# Interface edits in a minibinder against a bacterial NADAR domain-containing protein

Target, a bacterial NADAR domain-containing protein: MTKYLFFWGHEARPGAPVGKQCLSQWWEAPFTVDGRVYRTAEHFMMWGKALLFDDEDTAARVLAARTPGEAKALGRRVRGFVEQEWVARRLDIVVRGNLAKFGAHDDLRGFLLGTGDRVLVEASPLDRVWGIGLAADDERAADPASWLGLNLLGEALMEVRARLRPE

Starting minibinder, 85 residues: QPLSDTEREMAEYIAEIIQAIFPGVSPDLRARLARRALAFVRRVQRGEVSPDDDDDDDDDDDDDDEELDDEERALLRELLRDIFR

Predicted complex (target, then binder):
């Protein structure tokens, strides 16, 4: 029987041990890629989106965004956006950001590796690209044929988990 | 019916998006936008509307106490696009 880990939401009590909230693109855990610091995986994704389309002004605004919500909003306004190109590159970009995020923080890496071989599922009722478009308590969530979304974040995190395992 | 843990998380996410894109709106307008956006998301989850429906506020359940004016409806449409797109 396939075992799932459903995650969505980035809120955790102060001082709580690292939990599945750390899988969120909105989790605050600064990491560095090529000498540049990103506050969340969302910031990295939106920065990568802006650079993919040579929108340097938006890329700079993303790096300065105070919250991942602001970074997301800026990403929606990237100039020169071509959907086919974004669709072709978005998963790789998210994998790169999460490799750096989970590689930079021993507690996050330990949590991710500790998920074993579970299928990681972003149970977002709002996101049909990165999540499945269903909440974790929806009876359809345990049946991939019934998902309303692609679960690309789950796919990215499982790729990151595999690449971070010791040999 | 009381909000589930998931509905509470949706409400918090929606509130964060509102703060990010409309930081200057009044607390009253923020609350009204959040309620309307959450109601729309529930309809999407039930299959009653598509998240791709363009600026269509075609719900006929206008029994909310506070109706949005035309400018506020435009803000709601922008918010819904950010939530789903």
């Amino acid at each position: 029987m396939t075992k799932y880990l459903f995650f969505w939401g980035h809120e955790a009590r102060p001082g709580a041990p690292v939990g599945k909230q750390c899988l969120s693109q909105w989790w605050e855990a600064p990491f560095t890629v090529d000498g540049r610091v990103y506050r969340t995986a969302e910031h990295f994704m939106m920065w990568g989106k802006a650079l993919l389309f040579d929108d340097e002004d938006t890329a700079a605004r993303v790096l300065a965004a105070r919250t991942p919500g602001e970074a997301k909003a800026l990403g929606r306004r990237v100039r020169g956006f071509v959907e086919q190109e974004w669709v072709a590159r978005r998963l790789d970009i998210v994998v790169r950001g999460n490799l750096a995020k989970f590689g930079a923080h021993d507690d996050l890496r330990g949590f991710l590796l500790g998920t074993g071989d579970r299928v990681l599922v972003e149970a977002s009722p709002l996101d049909r690209v990165w999540g499945i478009g269903l909440a974790a308590d929806d009876e359809r969530a345990a049946d991939p044929a019934s998902w309303l979304g692609l679960n690309l974040l789950g796919e990215a995190l499982m790729e990151v988990r595999a690449r971070l395992r010791p040999e | 019916q009381p909000l589930s843990d998931t509905e509470r998380e949706m409400a918090e996410y929606i509130a964060e998006i509102i703060q990010a894109i409309f930081p200057g709106v009044s607390p009253d307008l923020r609350a009204r936008l959040a309620r309307r956006a959450l109601a729309f998301v529930r309809r999407v989850q039930r299959g009653e509307v598509s998240p791709d429906d363009d600026d269509d506020d075609d719900d006929d359940d206008d029994d909310d106490d506070e109706e949005l004016d035309d400018e506020e409806r435009a803000l709601l449409r922008e918010l819904l696009r950010d939530i789903f797109r």

The target site has a helical part, which includes G69, E70, K72, A73, R76 and R77, and loops that present the nonpolar W8, W26, P125, L126 and A135 alongside the charged E11, R128 and D137. The binder lays helix 1 across both parts. Its helix 2 meets target P125 and L126, and its helix 3 meets target R76 and L126.

All structures and binding outcomes here are computed predictions, and none is an experimental measurement. Each mutant is made from the running best, initially the starting design, and compared with it. Edits always refer to binder residues.

## A20N

Binder A20, in helix 1, rests against target G69 and E70. With asparagine in its place, predicted affinity decreases sharply. The mutant has no reliable bound pose, so its contacts are unknown. Alanine probably fits close to the backbone exposed at target G69, where a larger, polar side chain lacks room.

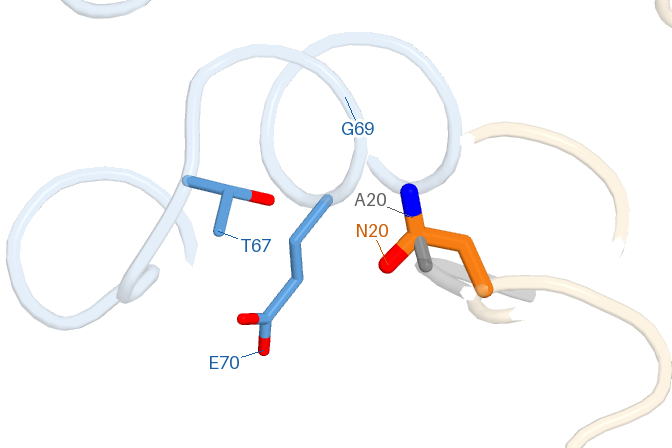
A20N near target T67, G69 and E70, with the old side chain gray, the new one orange and target residues blue. Throughout, dashed lines are the polar contacts of just the one model drawn; the text follows the consensus of the predictions, so the two can differ.

## I17Q and I21W

In helix 1, binder I17 lies against target W26 and K72, while binder I21 grazes target A73. Together the edits are expected to reduce affinity greatly, and the binder can no longer be placed with confidence. Glutamine may spoil a nonpolar contact, or tryptophan may crowd the target helix; the two effects cannot be separated.

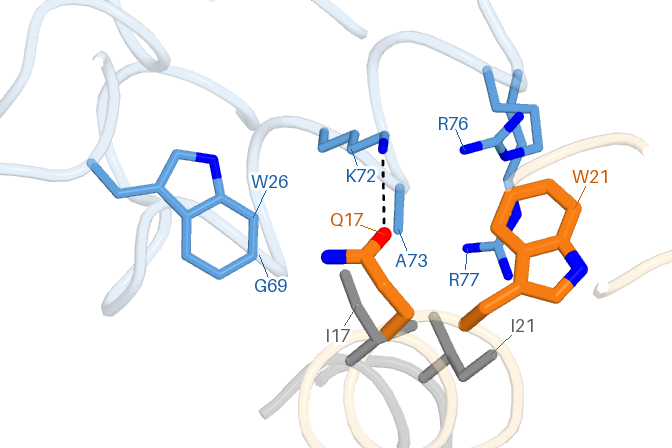
I17Q and I21W with target W26, G69, K72, A73, R76 and R77.

## S4D and E9A

Binder S4, in a loop, makes no lasting target contact, and binder E9, in helix 1, touches target W8. Predicted affinity is essentially unchanged. The new A9 still reaches target W8, and the new D4 sits near the like-charged target D137. The glutamate's charge appears dispensable, although the edits could offset each other.

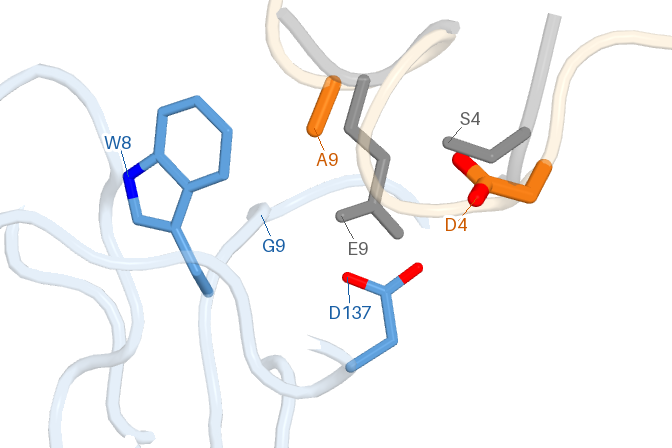
S4D and E9A with target W8, G9 and D137.

## Y13F

Binder Y13, in helix 1, contacts target W26 and L126. Removing its hydroxyl leaves predicted affinity about the same, and the starting design remains the running best. Phenylalanine keeps both contacts and also meets target K72, suggesting that the ring does the useful work.

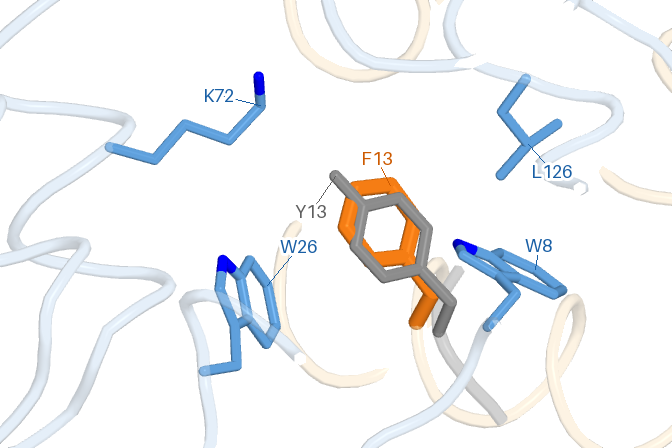
Y13F among target W8, W26, K72 and L126.

## E9Q

Binder E9, which lies against target W8, becomes its neutral amide counterpart. Predicted affinity increases, and this mutant becomes the running best. Glutamine preserves the packing and adds a hydrogen bond to the backbone of target W8. That bond is the likely benefit, since an amide can donate to a backbone carbonyl and a charged carboxylate cannot.

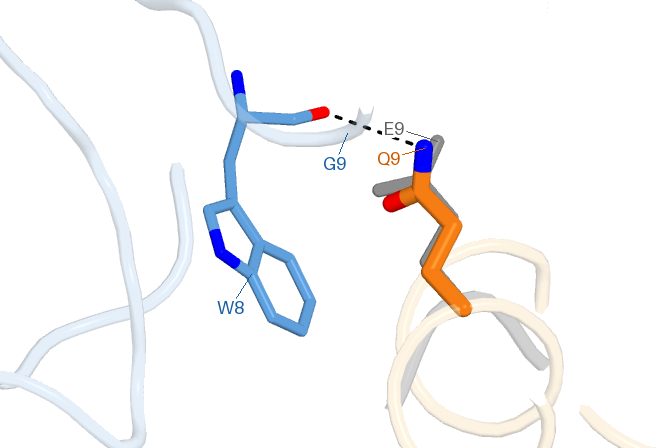
E9Q beside target W8 and G9.

## D82T and F84Q

In helix 3 of the running best, D82 forms salt bridges with target R76 and R77, and F84 leans on target L126. The edits have little effect on predicted affinity and are not kept. Threonine touches target K72 and hydrogen-bonds to target R76, while glutamine only skims the target loop around L126. Binder I83 loses target L126, but binder I21 gains target A73 and binder R85 gains a backbone hydrogen bond with target K72. Gains and losses may balance.

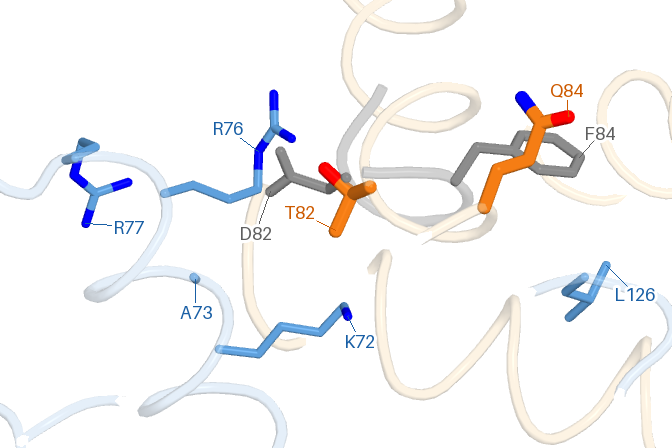
D82T and F84Q with target K72, A73, R76, R77 and L126.

## V44E and D82Y

Binder V44, in helix 2, just reaches target R128, and binder D82 pairs with target R76 and R77. Predicted affinity holds level, so the running best stands. Glutamate forms a salt bridge with target R128, and tyrosine lies on target A73 and R76. Binder Q45 gains hydrogen bonds to the backbone of target P125 and G133, while binder P51 leaves target R128. The mutant may simply trade one set of polar contacts for another.

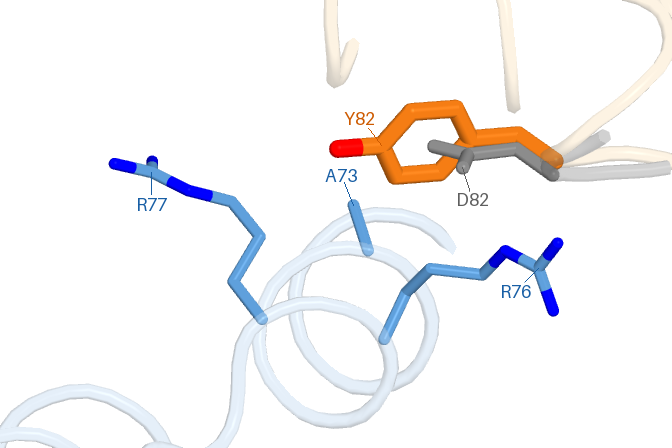
D82Y beside target A73, R76 and R77.

## A20R and Q45I

Binder A20 sits on target G69 and E70, and binder Q45, in helix 2, touches target P125. A large decrease in predicted affinity follows, with no dependable pose. Arginine could in principle pair with target E70, but its bulk probably fits poorly, in line with A20N. Q45I may also contribute.

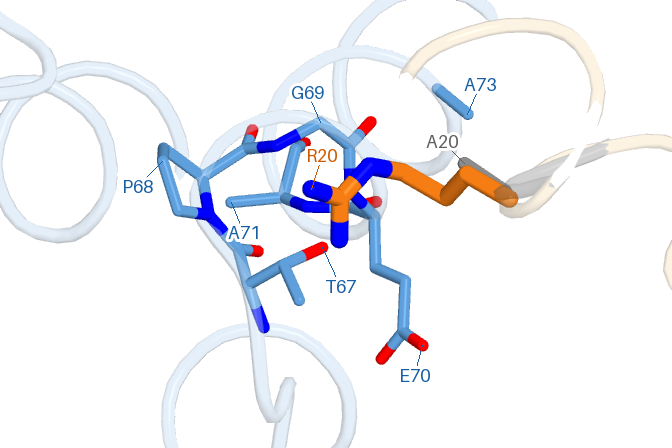
A20R laid onto the earlier design's pose, near target G69, E70 and A73.

## T6A

Binder T6, early in helix 1, contacts target A135. Shortening it to alanine is expected to reduce affinity. The smaller residue only brushes target W8 and A135, so lost packing is the likely cost. Binder R85 also ends up near the like-charged target R76.

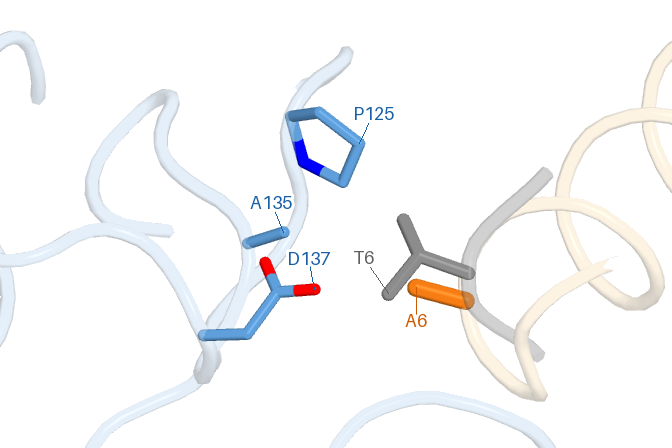
T6A with target P125, A135 and D137.

## Q9A and P51W

Binder Q9 hydrogen-bonds to the backbone of target W8, and binder P51, in a loop, rests on target R128. Predicted affinity decreases. Both new side chains still touch those partners, and binder E12 now contacts target E11, but the hydrogen bond is gone. Its loss fits the result for E9Q, although a cost from tryptophan cannot be excluded.

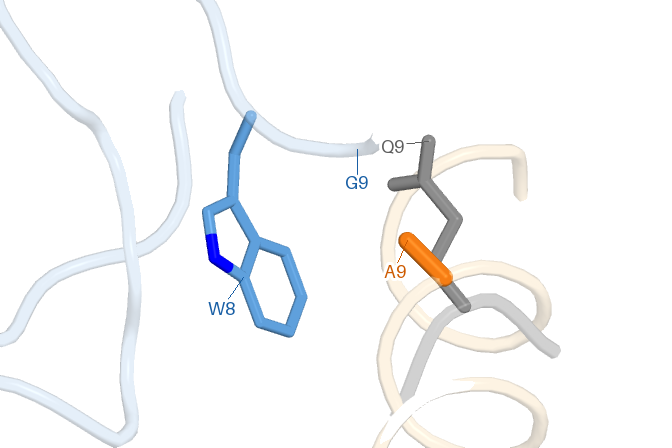
Q9A beside target W8 and G9.

## A20I and R81W

Binder A20 abuts target G69 and E70, while binder R81, in helix 3, lies against the similarly positive target R76. This pair of edits is expected to reduce affinity markedly. Both new residues keep their neighbors, and tryptophan has a backbone hydrogen bond with target R76. Polar contacts rearrange elsewhere, and binder I17 loses target W26 and K72. Isoleucine plausibly props helix 1 away from the target, though R81W is not tested alone.

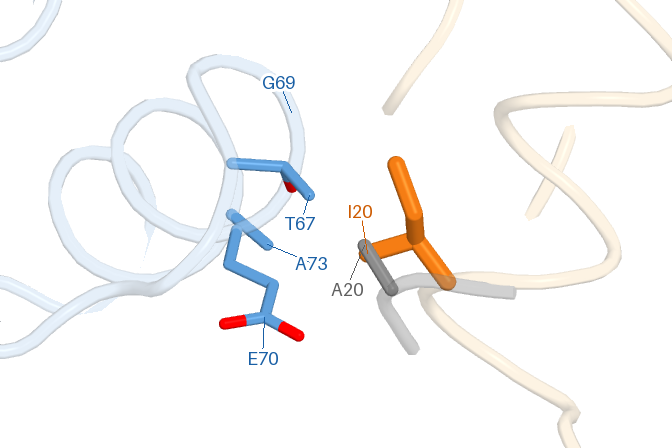
A20I with target T67, G69, E70 and A73.

## E16A and R85Q

Binder E16, in helix 1, touches target W26 and lies close to the negative target E11. The binder's terminal R85 grazes target K72 and R76. Predicted affinity increases, and both edits join E9Q in the running best. Alanine retains the contact with target W26, while glutamine makes only light contacts. Each edit removes a charge near a like charge, so relief of repulsion at either position could explain the gain.

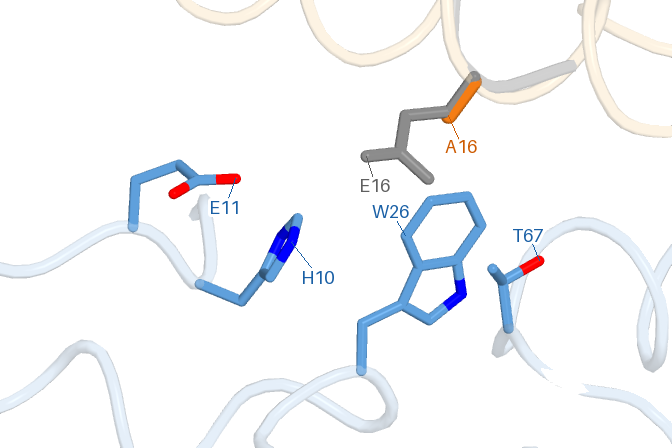
E16A with target H10, E11, W26 and T67.

## I17M and V41A

Binder I17 contacts target W26 and K72, and binder V41, in helix 2, contacts target L126. The edits are expected to enhance affinity, and both are carried forward. Methionine keeps both partners and extends to target G69, while alanine largely withdraws from target L126. Binder Y13 gains a hydrogen bond to target K72, and binder Q85 a backbone hydrogen bond with target R76. Flexible methionine may fit the surface better, or the smaller alanine may let the binder settle.

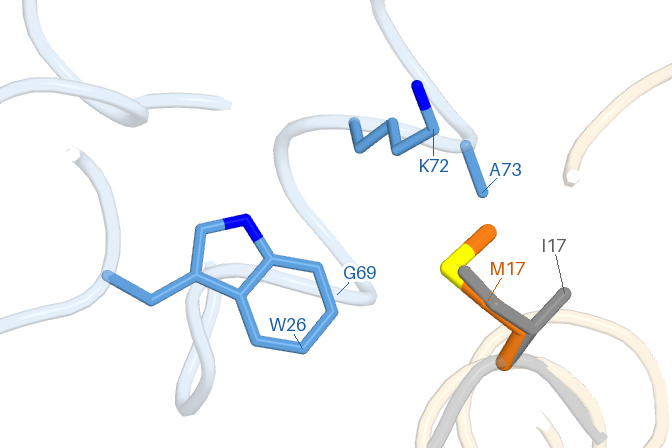
I17M among target W26, G69, K72 and A73.

## Y13F alongside M17

Binder Y13 now touches target W26, K72 and L126 and hydrogen-bonds to the lysine. With phenylalanine, predicted affinity stays much the same, and tyrosine is retained. The ring keeps its packing without the hydrogen bond, so that bond is unlikely to explain the preceding gain.

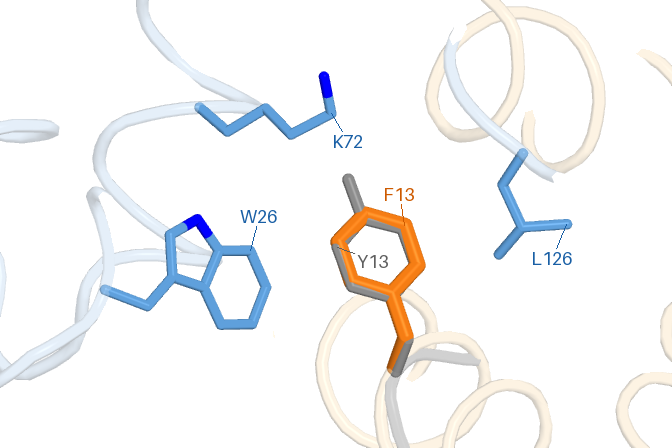
Y13F with target W26, K72 and L126.

## Y13F and I83V

The same edit at binder Y13 is paired with shortening of binder I83, which meets target L126 from helix 3. No appreciable change in affinity is predicted, and neither edit is kept. Both residues preserve their packing, so valine seems sufficient here. Binder M17 gains target A73, while the hydrogen bonds from binder positions 13 and 85 disappear.

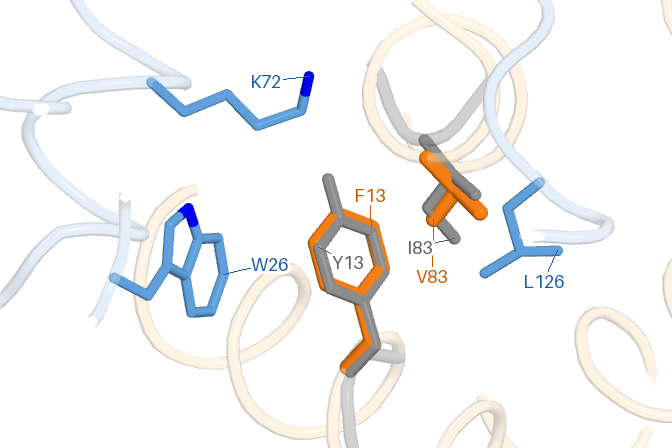
Y13F and I83V with target W26, K72 and L126.

## A39E and D82S

Binder A39, in helix 2, has no consistent target contact, whereas binder D82 bridges target R76 and R77. Predicted affinity is comparable to that of the running best, which stays in place. Glutamate remains off the interface, serine only brushes target K72 and R76, and binder R81 gains a backbone hydrogen bond with target R76. The lost salt bridges probably add little net benefit, as is common where water competes for charges.

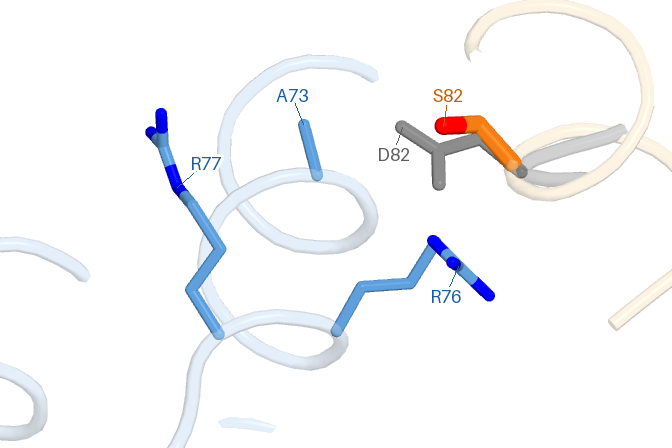
D82S beside target A73, R76 and R77.

## E9Q, E16A, I17M, V41A and R85Q combined

The best design overall carries these five edits. Its predicted affinity is far higher than that of the starting design, and its interface is modelled with confidence.

Final minibinder: QPLSDTERQMAEYIAAMIQAIFPGVSPDLRARLARRALAFARRVQRGEVSPDDDDDDDDDDDDDDEELDDEERALLRELLRDIFQ

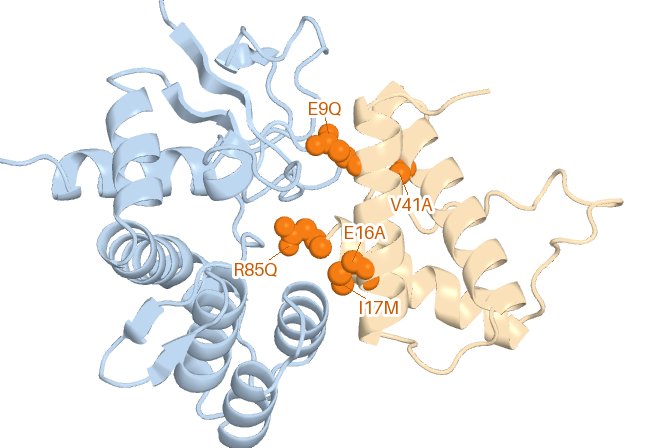
The final complex, with the target pale blue, the binder pale orange and side chains that differ from the start as orange spheres.

The predictions favor an interface carried by binder helix 1. They prefer threonine to alanine at position 6, against target A135, and glutamine at 9, bonded to the backbone of target W8. Binder M10 spans target W8, P125 and L126, although it is never varied. Tyrosine and phenylalanine serve equally at 13. Alanine at 16 and methionine at 17 appear to suit the surface around target W26, though each shares credit with a partner edit. Position 20 is best left as alanine, close against target G69 and E70.

Binder helix 3 appears more tolerant: threonine, tyrosine and serine at 82, valine at 83 and glutamine at 84 all occur in mutants with little predicted change. The predictions argue most strongly against enlarging binder position 20, and against combining a polar residue at 17 with a bulky one at 21. More tentatively, they disfavor like charges facing target E11, K72 or R76.